A nanobody against a DUF1659 domain-containing protein

The surface that this nanobody covered on its target, a DUF1659 domain-containing protein from Companilactobacillus, consisted of a helix and a neighboring strand. The helix offered acidic side chains among hydrophobic ones, and the strand offered a nonpolar patch and backbone available for hydrogen bonding. All structures and effects on binding described here were computed, not measured.

Target sequence: MDWEKTSINLTMTNDKYAKGKMVRSFNNIVANPTKEQIDLLVEGLIMLSDGDAFLKAEIIKHDAMVTE

Starting nanobody sequence: EVKLVESGGGLVQPGGSLRLSCAASGRDISTAAVGWYRQTPGKQRDLVAGIYSNDGTKYGDSVKGRFTISRDNTKNTVYLQMNSLKPEDTAVYYCAALLRDYETGPRRLYWGQGTQVTVSS

The two are predicted to dock like this:
């Protein structure tokens, strides 16, 4: 299998969002983001937000497999 | 429980300097992201400086080159050195630390009560 692309979904919580949650998606990131890289992204987003809390990150990897 | 206490504010002339302190008790902030914010009446709080979990720092454009954020982990304290102060820097300054609500809970900012900085002739 060959890595093709990686995306990350960050779930933010705030009472101002519908159902109290909002997902921020970032596509085409590095193949294997580290915990430190994810932590820095989250820290930046929370510090710029109006009262958001961070609930979870979900990493989605797309691998290609050639079958013949 | 975490408690953040800002100190070091006051009245200073234009061109002067102040050093703000944000002392934390109840929880360790040595690896936490910490921000300094400021607010004038009728406006939203602005992020002026941040120190992140890797000790990296970022600054708002209006304070870059004049303000320096740092931490002393032996004192569980984060500082804001403010140089070349301008009347536009007049505001209430708040620190905030990014911590979990509980061991596995969401991360959010915990705020101090603020310290007034006034830059005037």
């Amino acid at each position: 299998m060959d890595w093709e692309k990686t995306s990350i979904n960050l779930t933010m919580t705030n009472d101002k969002y519908a159902k109290g949650k909002m997902v921020r998606s970032f596509n085409n990131i590095v193949a294997n983001p580290t915990k430190e890289q994810i932590d820095l992204l989250v820290e930046g987003l929370i510090m710029l937000s109006d009262g958001d809390a961070f609930l979870k990150a979900e990493i989605i990897k797309h691998d290609a497999m050639v079958t013949e | 429980e975490v408690k953040l206490v800002e100190s070091g504010g006051g009245l200073v002339q234009p061109g002067g300097s102040l050093r703000l302190s944000c002392a934390a008790s109840g929880r360790d902030i040595s690896t936490a992201a910490v921000g300094w914010y400021r607010q004038t009446p009728g406006k939203q709080r602005d992020l002026v400086a941040g120190i992140y979990s890797n000790d990296g720092t970022k600054y708002g454009d209006s304070v870059k080159g004049r303000f320096t954020i740092s931490r002393d982990n032996t004192k569980n304290t984060v500082y804001l050195q403010m140089n070349s102060l301008k009347p536009e820097d007049t505001a209430v300054y708040y620190c905030a630390a990014l911590l979990r609500d509980y061991e596995t809970g969401p991360r959010r900012l915990y705020w101090g009560q603020g310290t007034q900085v006034t830059v005037s002739s």

Residues were numbered sequentially along each chain, without an antibody scheme. In the starting model, the binder's A33 in CDR1 and Y52, S53 and N54 in CDR2 gathered around L40, E43 and M47 of the target helix. Framework residues Y37 and L47 also met target M47, while CDR3 spanned helix and strand. Each step mutated the incumbent, the best design so far, and was judged against it.

The first step combined N54H, P106Q and L109G, and predicted binding to the target was far lower. Binder N54 had rested against target L40 and L109 against I46 and M47, while P106 only grazed the strand. The variant could not be placed reliably. Stripping position 109 of its hydrophobic side chain was a plausible cause, although the mutations were not separated.

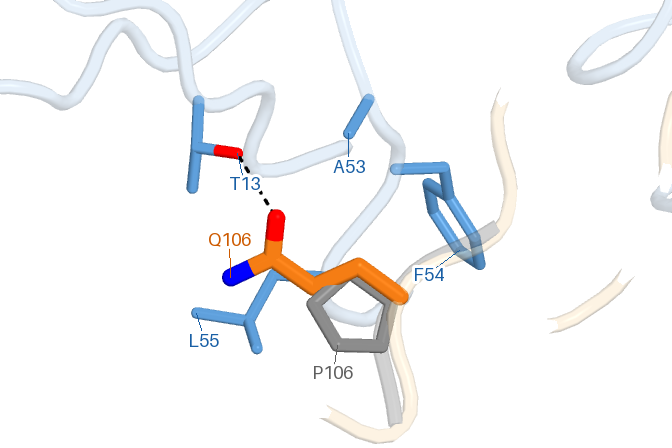
P106Q is shown near target A53, F54 and L55, with the old side chain in gray, the new one in orange and target residues in blue. Each close-up shows one of several predicted models, with close polar atoms joined by dashes; a bond that most other predictions lack is treated as absent in the text.

The variant with Y52E, S53R and R107Y was predicted to be a much worse binder than the incumbent. Binder Y52 had covered target E43 and M47, S53 had hydrogen-bonded to E43, and R107 had formed a salt bridge with D39. No dependable complex emerged. A glutamate beside E43 could have been repelled, and tyrosine could not replace arginine's charge.

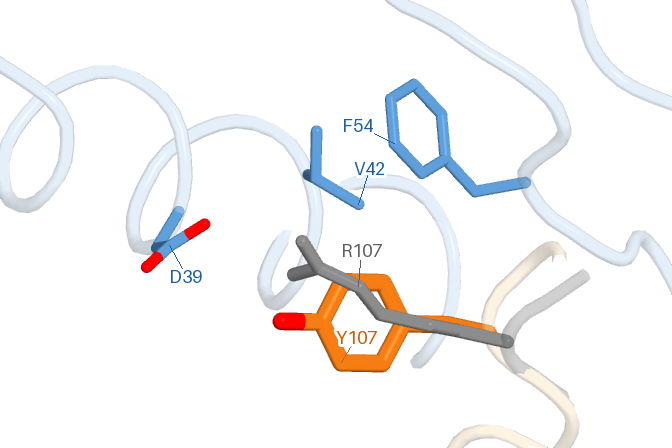
R107Y is shown with target D39, V42 and F54, the variant overlaid on the earlier design's pose.

With N54G, L98G and L109W, the complex was expected to be far less stable. Both binder leucines had leaned on target I46, with L98 also meeting E43 and L109 meeting M47. The new arrangement was uncertain, but hollowing out one position while enlarging the other may have spoiled the fit to the helix.

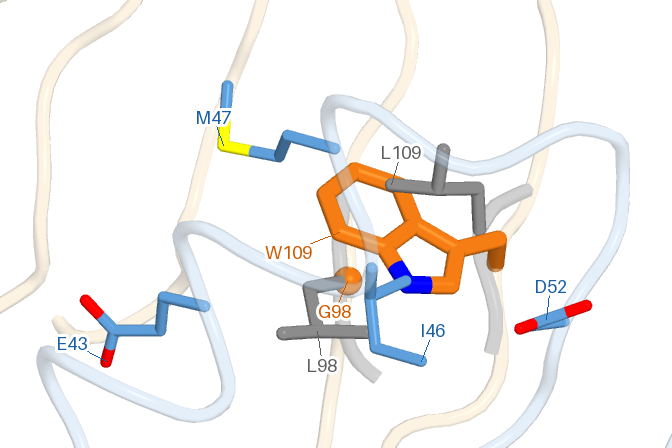
L109W and L98G are overlaid on the earlier design's pose, near target E43, I46 and M47.

Against the incumbent, R107L alone lost on predicted affinity. Leucine kept the backbone hydrogen bond and packing with target F54 and added contact with I46, but gave up the salt bridge to D39. The added packing apparently did not repay the loss of that charge pair.

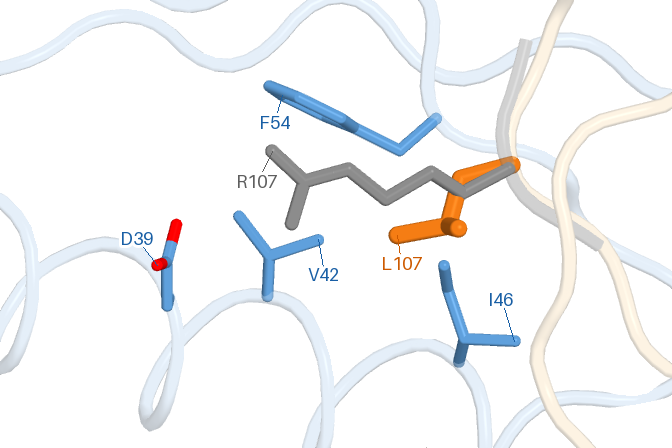
R107L is shown among target D39, V42, I46 and F54.

Computationally, the binder carrying A33V, L98V and R108H bound very unfavorably compared with the incumbent. Binder A33 and L98 had both lain against target E43, and R108 against A53. No trustworthy binding mode remained. Valine branches close to the backbone and may have fitted poorly around E43, though R108H could also have contributed.

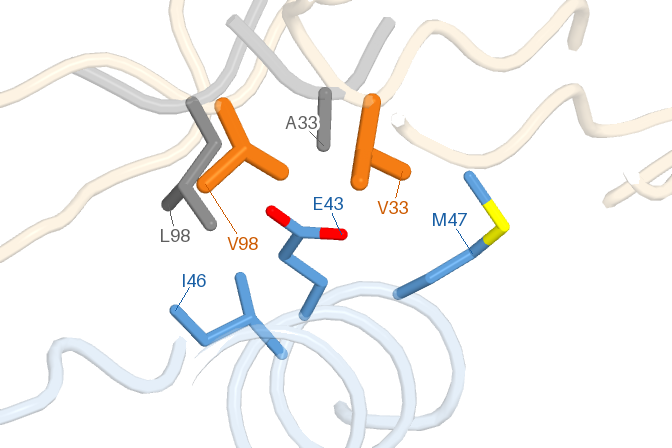
A33V and L98V are shown beside target E43, I46 and M47.

Together, Y52G, S53D and L109F were predicted to make a much looser binder. They removed the ring over target E43 and M47, put an acid where serine had bonded to E43, and enlarged the residue against I46. Lost packing and charge repulsion were reasonable suspects, but the model was too uncertain to show either.

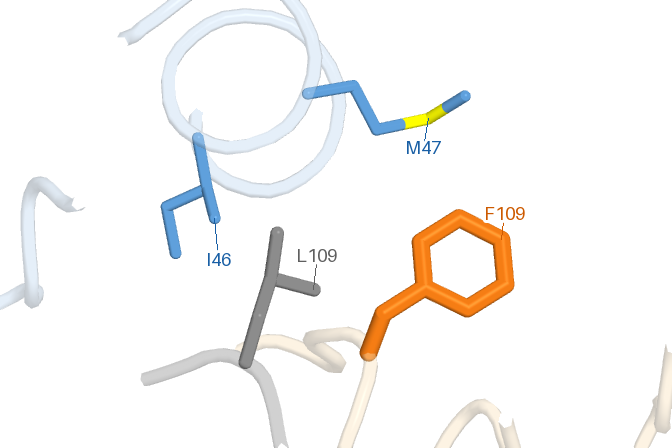
L109F is shown with target I46 and M47.

For Y52V, S53K and R107V, computed binding was far lower. The original side chains had supplied aromatic packing, a hydrogen bond to target E43 and the salt bridge to D39, and the variant found no convincing position without them. A lysine near E43, complementary in principle, was not enough in this company.

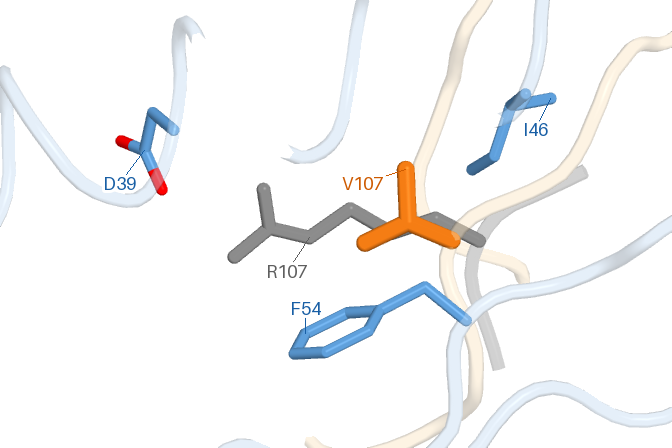
R107V is shown near target D39, I46 and F54.

The single mutation R107N gave a far worse predicted binder than the incumbent. Unlike leucine, asparagine left no reliable model of the complex. It had neither arginine's charge for target D39 nor leucine's nonpolar surface for I46 and F54, which suggested that the position needed at least one of these properties.

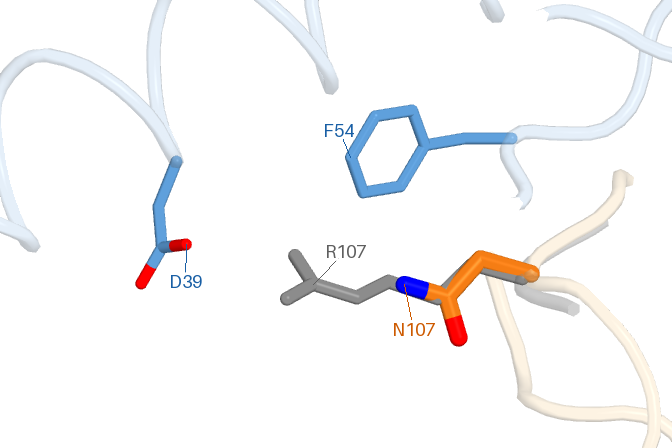
R107N is shown with target D39 and F54.

Once the binder acquired Y52W, S53T and N54D, the modelled complex was much less stable. These adjacent residues had fitted over target L40, E43 and M47, and their replacements could not be located with confidence. Added bulk, or a new negative charge near an acidic helix, may have been responsible.

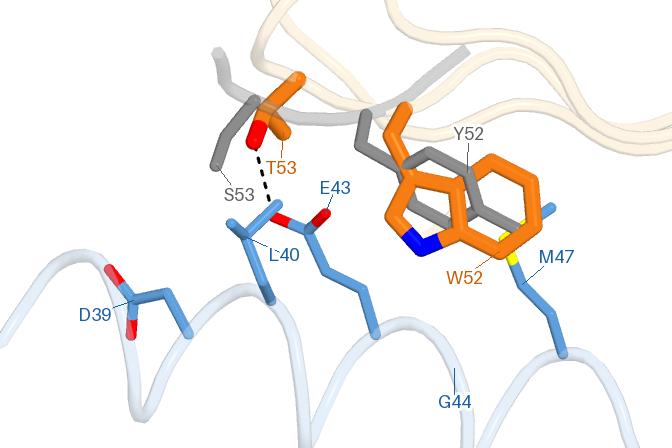
Y52W and S53T are shown near target L40, E43, G44 and M47.

The Y52F variant roughly tied with the incumbent on predicted affinity. Phenylalanine preserved the packing against target E43 and M47 and also reached L40, implying that the hydroxyl was dispensable. The starting design remained the incumbent.

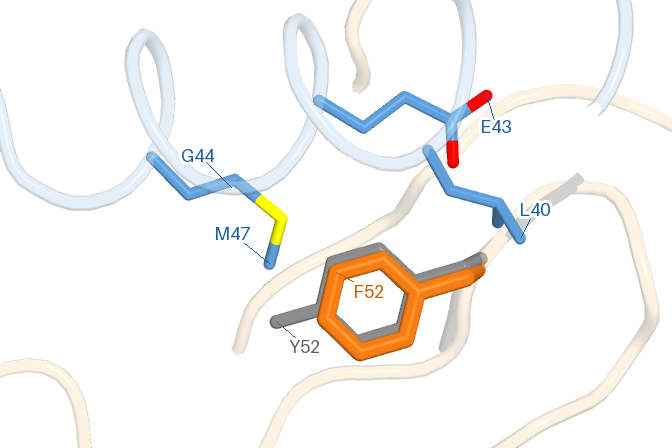
Y52F is shown against target L40, E43, G44 and M47.

In the calculation, the binder carrying L98Q, R107L and L109P bound favorably compared with the incumbent, and all three mutations were carried forward. Q98 retained contact with target E43 and I46 and added a hydrogen bond to the E43 backbone. L107 again traded D39 for I46, while P109 kept I46 but released M47. Because R107L alone had been harmful, the gain seemed to depend on one or both companions, possibly through the new hydrogen bond.

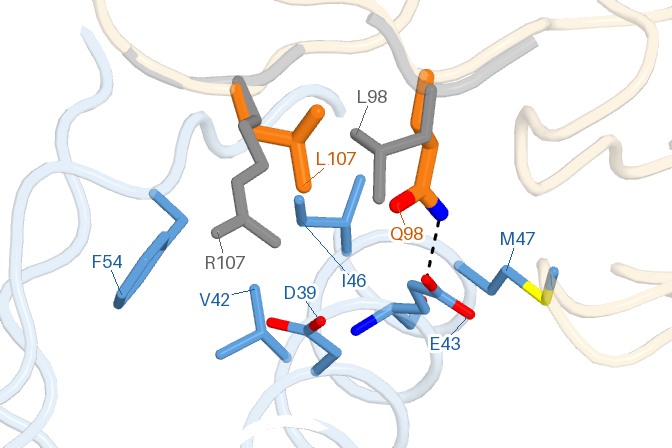
R107L and L98Q are shown with target D39, E43, I46 and F54.

G50R, I51V and Y52R were expected to make the binder far looser than the new incumbent. Binder G50 and I51 had only brushed target M47, whereas Y52 lay across L40, E43 and M47. No credible placement was found, perhaps because long, charged arginines were hard to accommodate around the methionine.

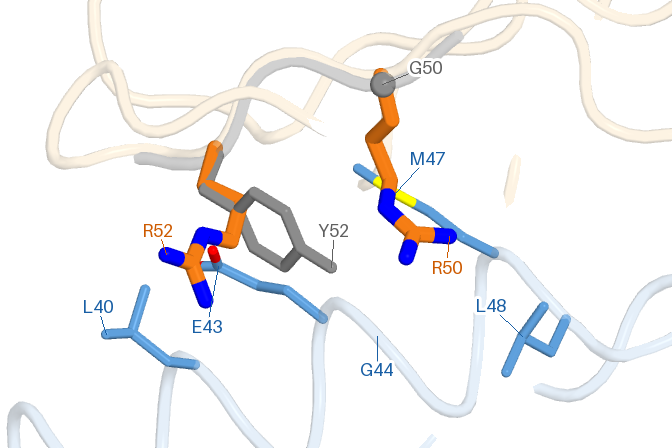
Y52R and G50R are overlaid on the earlier design's pose, near target L40, E43, M47 and L48.

For I51F, K58G and L107Y, predicted binding fell sharply. Position 51 still scarcely met target M47, and position 58 lost a marginal contact with L48. Y107 maintained the backbone bond and packing with F54 but lacked leucine's contact with I46. That loss may have mattered, although these modest changes did not fully explain so large a drop.

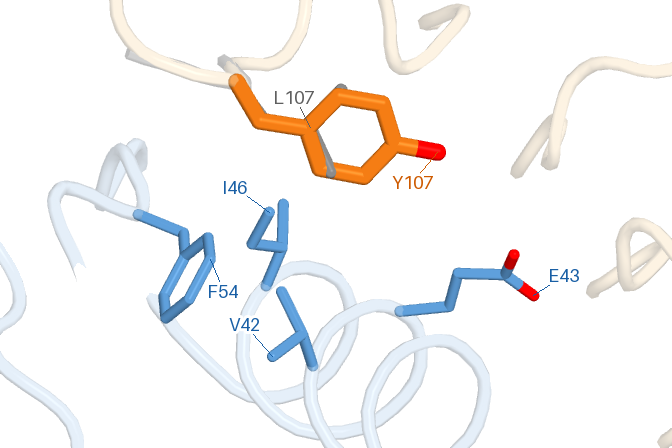
L107Y is shown among target V42, E43, I46 and F54.

The variant with V34M, Y52F and P109L was modelled as about as good a binder as the incumbent, and was not kept. M34 remained at the fringe of target M47, F52 added contact with G44, and L109 met I46 as proline had. Proline thus appeared not to be essential at 109.

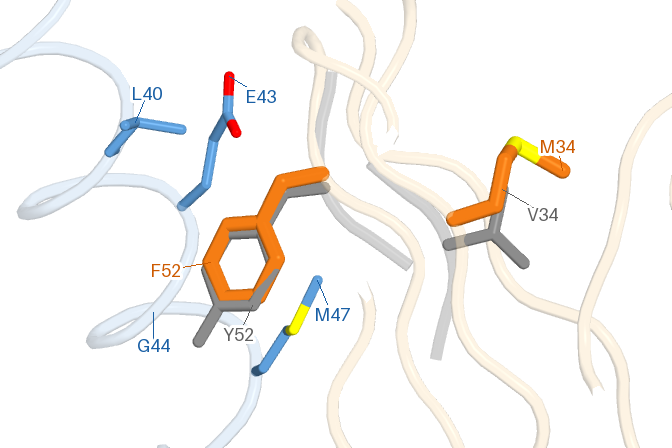
Y52F and V34M are shown with target L40, E43, G44 and M47.

With Q98L, R100A and P109L, the complex was predicted to be far less stable. The amide that bonded to target E43 was gone, as was an arginine that had skimmed F54, and the binding geometry became uncertain. This variant differed only by R100A from the earlier R107L single mutant, which had held a defined position. Binder R100 may therefore have mattered more than its faint contact implied.

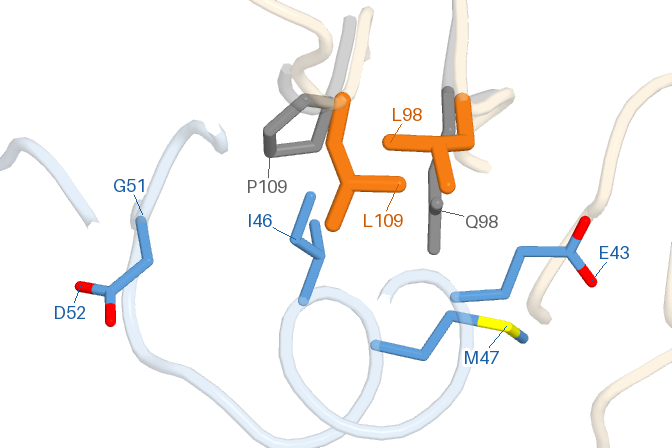
Q98L and P109L are shown near target E43, I46 and M47.

Against the incumbent, P106L won on predicted affinity and was retained. Proline had hardly reached the target strand, whereas leucine settled against A53 and L55. This isolated mutation suggested that a longer hydrophobic side chain could exploit an underused patch, although releasing proline's backbone constraint might also have helped.

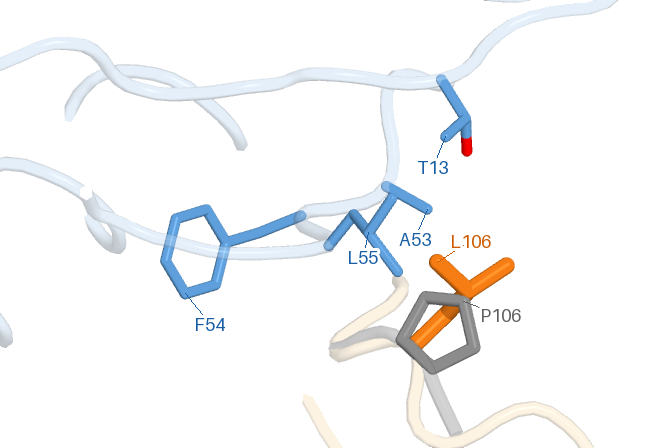
P106L is shown beside target T13, A53, F54 and L55.

Computationally, the binder carrying Y52F, K58I and P109H bound more favorably than the incumbent and replaced it. F52 extended its packing to target G44, I58 lightly touched M47 where lysine had grazed L48, and H109 stayed against I46. Y52F had been neutral alone in an earlier background, and the contacts did not identify the source of the gain.

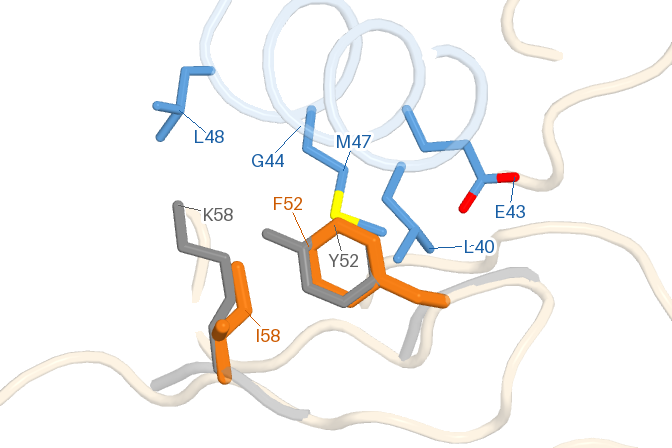
Y52F and K58I are shown with target L40, E43, G44, M47 and L48.

This last incumbent was the best design overall, carrying Y52F, K58I, L98Q, P106L, R107L and L109H relative to the start. Its interface was modelled with confidence, and its predicted binding was far better than that of the starting nanobody.

Final sequence: EVKLVESGGGLVQPGGSLRLSCAASGRDISTAAVGWYRQTPGKQRDLVAGIFSNDGTIYGDSVKGRFTISRDNTKNTVYLQMNSLKPEDTAVYYCAAQLRDYETGLLRHYWGQGTQVTVSS

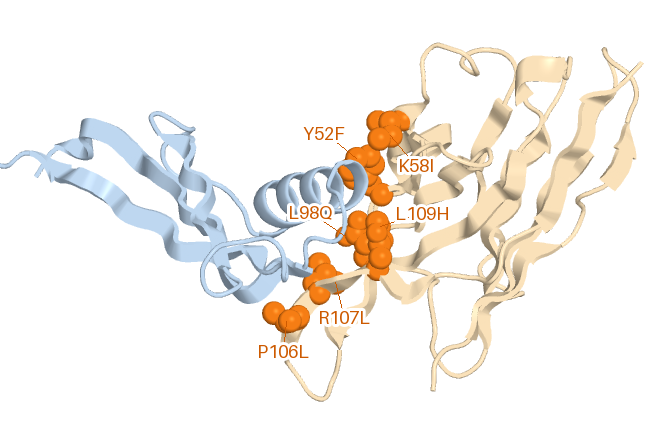
The whole final complex is shown with the target in pale blue, the binder in pale orange and side chains that differ from the start as orange spheres.

On the helix, the predictions favored surrounding target E43 with a small residue at binder position 33, a hydrogen-bonding serine at 53 and a glutamine at 98 that reached its backbone, although none was tested alone. Tyrosine or phenylalanine at binder position 52 covered the stretch from L40 to M47, and framework Y37 bonded to the M47 backbone. Toward the strand, they favored leucine at 106 against target A53 and L55, and a residue at 107 that paired with the F54 backbone while engaging either D39, as arginine did, or I46, as leucine did. Position 109 accepted leucine, proline or histidine against I46. The predictions argued against asparagine at 107 and, on the weaker evidence of combined mutations, against charged or bulkier replacements at 50 to 54, glycine in place of packing residues, tyrosine at 107 and removal of binder R100.